# Reading an antibody interface with a cupin domain

The starting design is an antibody Fv set against a cupin type-2 domain-containing protein. Its VH loops meet charged residues and a hydrophobic patch on the target's strands, while VL rests mainly against target loops.

Target: MFGNVKNEAGLLFNKGNFKLVKKILKKDEEIAKHNHEDEEIIFTVLKGKMEMFLNETEKHVLVPGDILHFDGINFINGSALEDSEVSVTLIKK

Starting design: VH: EVQLVQSGAEVKKPGSSVKVSCKASGYSFKNSVTHWVRQAPGQGLEWIGEIDPFFDFTKYNQKFKDRATLTVDKSTSTAYMELSSLRSEDTAVYYCARWGSRSRKKRGGVWGQGTLVTVSS VL: DIQMTQSPSSVSASVGDRVTITCKASQSVGNFLAWYQQKPGKSPKLLIYKPLGRQSGVPSRFSDSGSGTDFTLTISSLQPEDFATYFCQQQYRPPYTFGGGTKVEIK

Numbering is sequential along each chain. Binder residues carry VH or VL, and all others belong to the target. Every structure and effect on binding here is a computational judgment, with nothing measured. Each mutant is built on the current lead, initially the starting design.

## The VH loops

VH N31 hydrogen-bonds to E29 and pairs backbone to backbone with A32. Could VH N31R weaken the interaction?

Prediction: Yes, greatly. The mutant cannot be placed reliably, so we can only infer that arginine is too long for this close approach. The starting design stays.

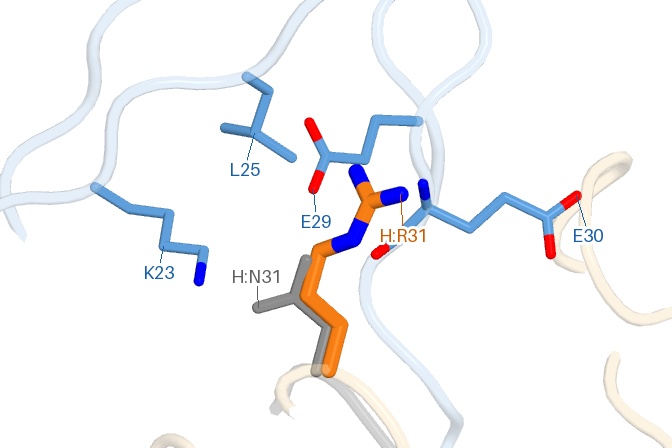
VH N31R overlaid on the earlier pose near K23 and E29, with the old side chain gray, the new orange and target residues blue. These views use one predicted model apiece and draw its polar contacts as dashes; only those that persist from model to model count as bonds in the text.

VH G100 grazes K33, while VH R102 lies against F53 and E56 and hydrogen-bonds through its backbone to E56 and N77. How does VH G100L with VH R102S stack up against the current lead?

Prediction: Behind it. No dependable pose emerges, and either leucine's bulk or the loss of arginine's packing could be responsible.

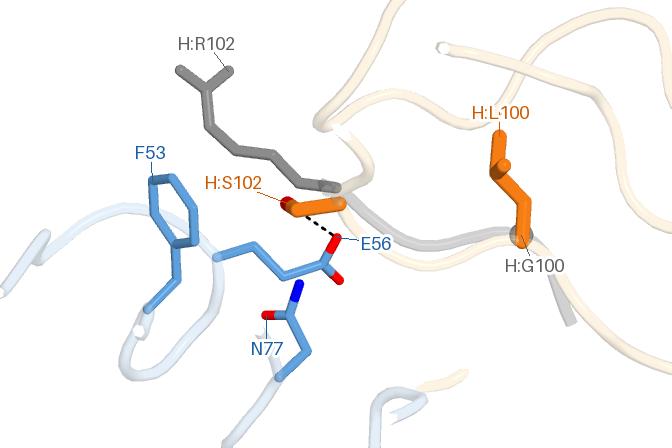
VH R102S and VH G100L with F53, E56 and N77.

VH F54 leans on K23. May I ask whether VH F54A is bad news for binding?

Prediction: No, it is very good news, and this mutant becomes the current lead. Alanine only brushes L11, V21 and K23. Neighboring VH F55 gains a backbone hydrogen bond to K19, VH S28 packs against E29, and VH R98 forms a salt bridge with E30. Packing is lost between VH F55 and H34, and between VH K105 and D28. Removing the ring probably lets the surrounding loops settle better.

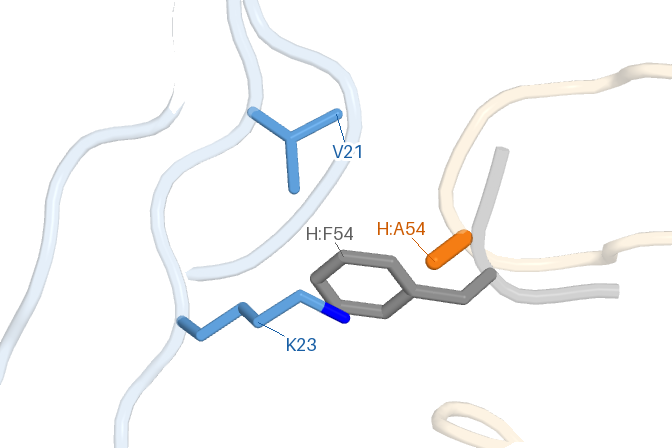
VH F54A beside V21 and K23.

VH N31 now hydrogen-bonds to K23 as well as E29 and A32, and VH K59 to N35. Could VH N31D with VH K59N weaken the interaction?

Prediction: Yes, severely, so neither is kept. The pose is uncertain, though disturbed hydrogen bonding at either site is a plausible cause.

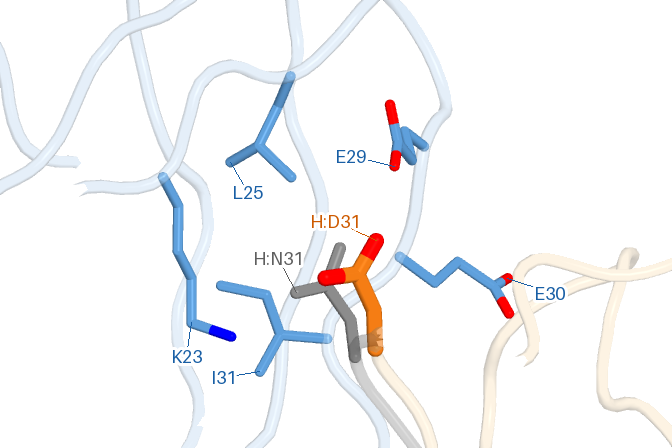
VH N31D overlaid on the earlier pose near K23, E29 and I31.

## CDR-H3 and the surface around H36

VH R107 rests against E30 and forms a salt bridge with it. How does VH R107Y compare with the current lead?

Prediction: Roughly level, and arginine stays. Tyrosine keeps the packing without the charge, suggesting that this salt bridge is dispensable.

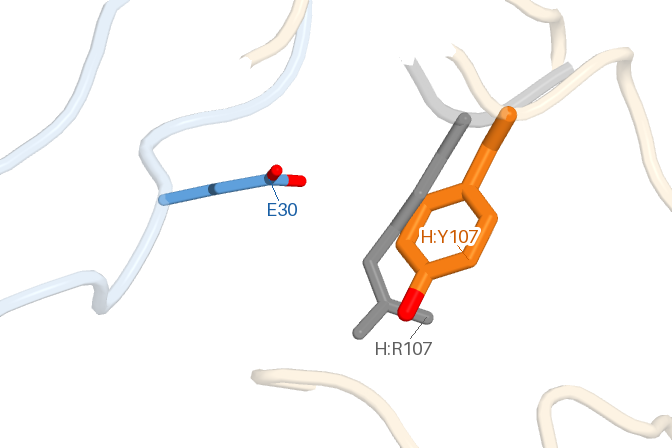
VH R107Y beside E30.

VH F57 sits against H36, and VH G100 lightly touches K33 and E56. Is VH F57E with VH G100A bad news for binding?

Prediction: No, it is good news, and both enter the current lead. Glutamate hydrogen-bonds to H36 and forms a salt bridge with K19, although it lies near the like-charged E39. Alanine's contacts remain faint. A polar side chain may suit the H36 area better, or alanine may steady its loop; the pair cannot tell us which.

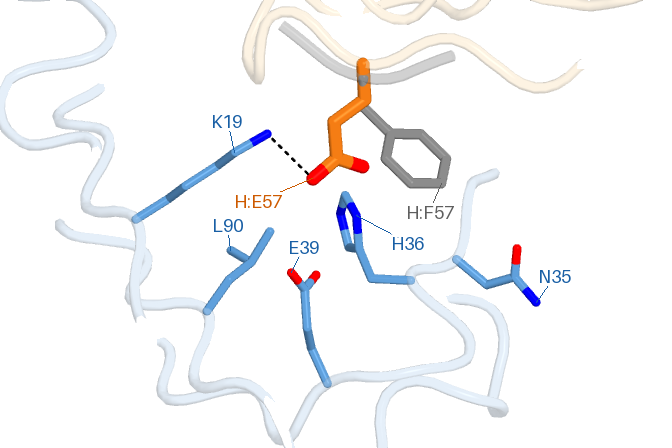
VH F57E among K19, H36 and E39.

VH R102 lies along F53 and E56, with hydrogen bonds to E56 and N77. Could VH R102Y weaken the interaction?

Prediction: Unlikely; it should stay similar, and the lead is unchanged. Tyrosine retains the F53 packing and the bonds from its own backbone to E56 and N77, which may matter more than charge.

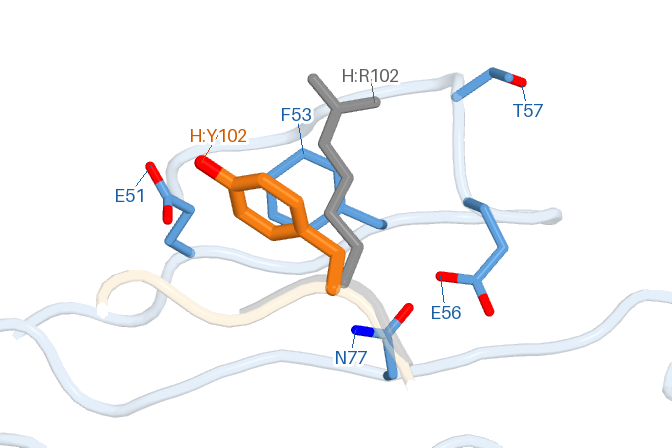
VH R102Y with F53, E56 and N77.

## The acidic side around E30 and E37

VH S101 nestles against K33 and N77, and VL P94 against E37. How does VH S101K with VL P94K stack up against the current lead?

Prediction: Far behind it. VH K101 forms a salt bridge with E30 and contacts A32 and K33. VL K94 keeps the E37 packing, bonds to it through the backbone, and hydrogen-bonds to N35, while VH K59 trades N35 for a salt bridge with D38. These plausible contacts do not explain so large a drop.

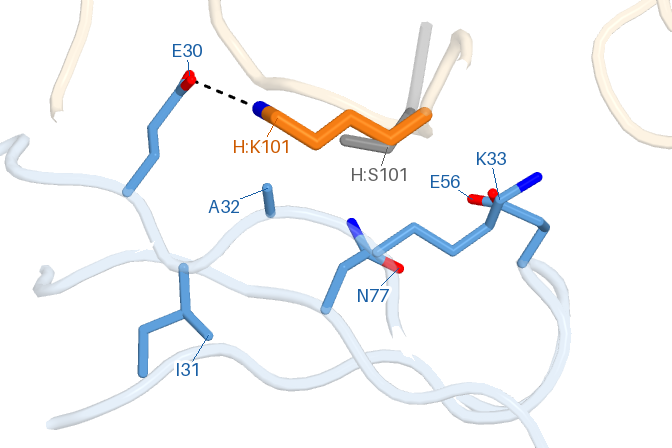
VH S101K near E30, A32, K33 and N77.

VH S103 hydrogen-bonds to E30. Would you call VH S103V bad news for binding?

Prediction: Neither good nor bad, so serine stays. Valine rests against E30, perhaps making up for the lost hydrogen bond.

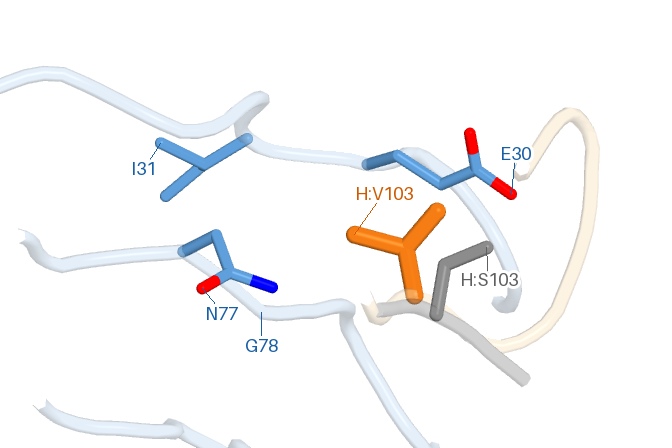
VH S103V near E30 and N77.

VH S28 touches and hydrogen-bonds to E29, while VH R104 pairs with the charge of D28 and leans on L81. Could VH S28T with VH R104F weaken the interaction?

Prediction: Unlikely; it should stay similar, and neither is adopted. Threonine keeps the E29 bond, and phenylalanine lies against E30 and A32. VH S103 gains hydrogen bonds to N77 and G78 as VH N31 loses its bond to E29, so gains and losses may cancel.

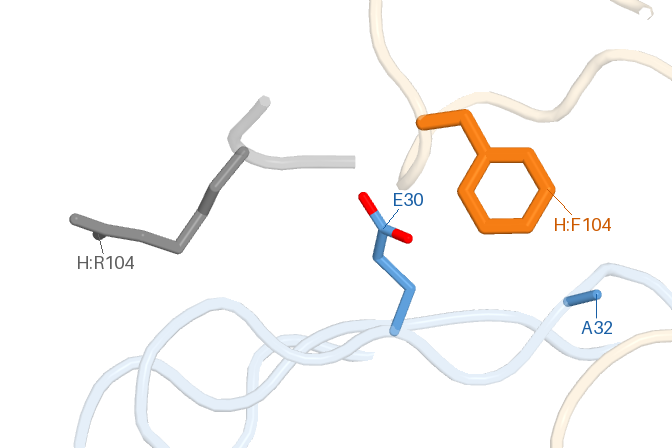
VH R104F near E30 and A32, with the old binder overlaid on the new pose.

## Charges around CDR-H2 and CDR-H3

VH D52 skims H34 and H36. VH E57 bonds to K19 and H36, close to E39. Where does VH D52N with VH E57K stand against the current lead?

Prediction: Ahead of it, and both are carried forward. Lysine gives up K19, keeps the H36 hydrogen bond and forms a salt bridge with E39. Asparagine still only skims the histidines, and VH R104 gains contact with S79. Turning repulsion from E39 into attraction probably helps, though neither replacement is tested alone.

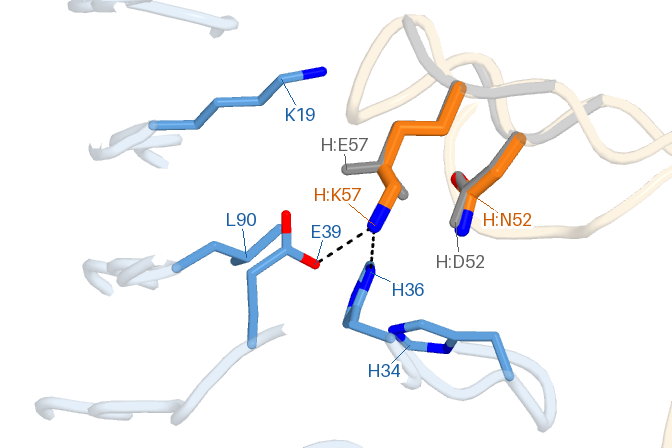
VH E57K and VH D52N with K19, H34, H36 and E39.

VH K105 rests on D28, and VL P51 on E56. May I ask whether VH K105Y with VL P51H is bad news for binding?

Prediction: Neither good nor bad, and the lead stands. Tyrosine hydrogen-bonds to D28 and lies against D28 and E30, while histidine keeps the E56 contact. Lost packing at VH N31, VH S101 and VH S103 may offset the additions.

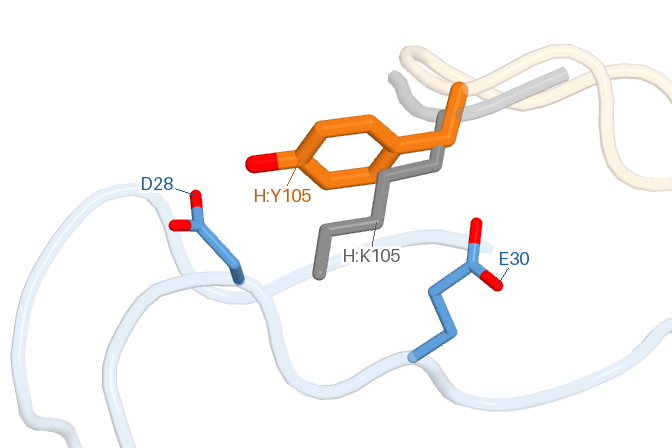
VH K105Y beside D28 and E30.

## Aromatic contacts and their polar surroundings

VH N31 bonds to K23, E29 and A32 and touches I31. VH F55 sits against V21, H36, V88 and L90, its backbone bonded to K19. Could VH N31P with VH F55H weaken the interaction?

Prediction: Yes, greatly, and both are dropped. Proline merely grazes E30, and histidine finds no stable partner. The pose shifts, adding VL contacts while VH S28 loses E29. Proline lacks a backbone NH, and histidine is more polar than phenylalanine, so either could unseat its loop.

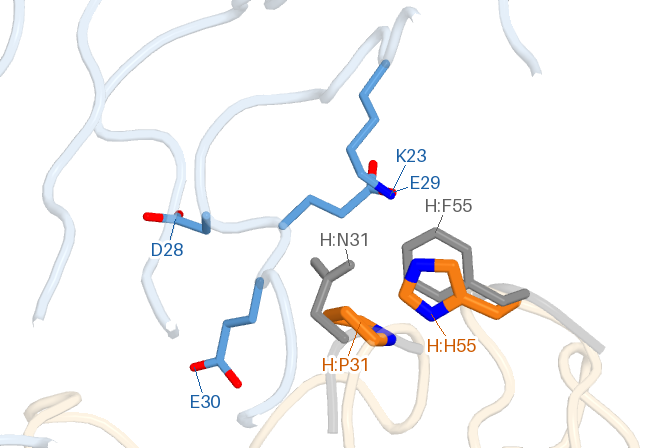
VH F55H and VH N31P with K23, E29 and E30, the old binder overlaid on the new pose.

VL F32 lies against N55, E56 and F75. How does VL F32I stack up against the current lead?

Prediction: Far behind it. Isoleucine loses F75 and only brushes K33, N55 and E56, while VH S103 and VH R104 also lose some packing. Hydrophobicity alone seems insufficient; the ring's reach and flat face probably matter.

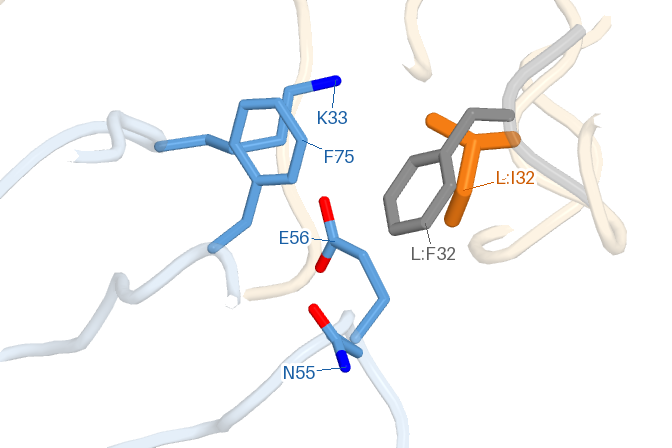
VL F32I with K33, N55, E56 and F75.

VH N31 still engages K23, E29, I31 and A32, and VH K59 now has a salt bridge with E37 alongside its N35 bond. On this lead, is VH N31D with VH K59N bad news for binding?

Prediction: Yes, very bad news, and the lead stays. Aspartate keeps the A32 backbone bond and forms a salt bridge with K23, but both it and VH S28 lose E29. VH N59 holds no lasting contact. Repulsion from E29 and the loss of lysine's reach and charge may both contribute.

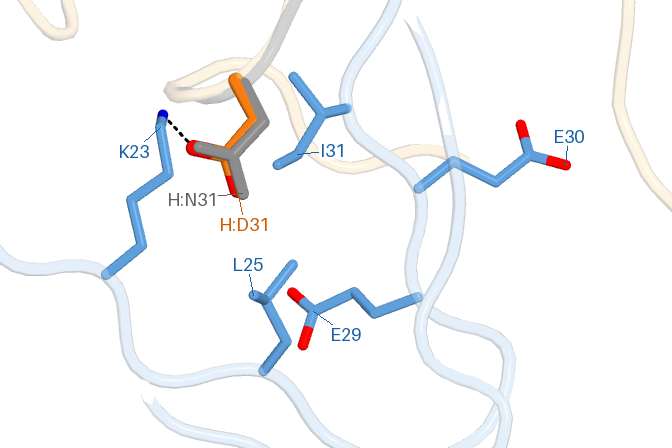
VH N31D near K23, E29 and I31.

## The whole interface

The best design carries VH D52N, VH F54A, VH F57K and VH G100A. Its interface is confidently modelled, and its predicted binding is far better than the start's.

Final design: VH: EVQLVQSGAEVKKPGSSVKVSCKASGYSFKNSVTHWVRQAPGQGLEWIGEINPAFDKTKYNQKFKDRATLTVDKSTSTAYMELSSLRSEDTAVYYCARWASRSRKKRGGVWGQGTLVTVSS VL: DIQMTQSPSSVSASVGDRVTITCKASQSVGNFLAWYQQKPGKSPKLLIYKPLGRQSGVPSRFSDSGSGTDFTLTISSLQPEDFATYFCQQQYRPPYTFGGGTKVEIK

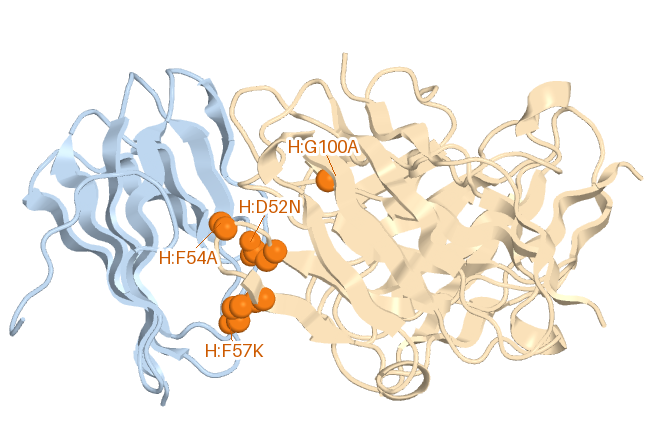
The final complex, with the target pale blue, the binder pale orange and side chains that differ from the start as orange spheres.

What does this target want? The predictions favor an aromatic ring at VL 32 against F75 and a small side chain at VH 54, each supported by a single replacement. Paired replacements suggest keeping phenylalanine at VH 55 on the V21, V88 and L90 patch, asparagine at VH 31 between K23 and E29, and a small residue at VH 100. They also favor lysines at VH 57 and VH 59, facing E39 and E37, with neutral asparagine at VH 52.

CDR-H3 tolerates several replacements that preserve packing, including tyrosine at VH 102 or VH 107, without predicted gain. The predictions argue against arginine at VH 31, isoleucine at VL 32, and the pairs that put aspartate or proline at VH 31, leucine at VH 100 with serine at VH 102, or lysines at VH 101 and VL 94. On this surface, fit and well-placed charge appear to matter more than added contacts.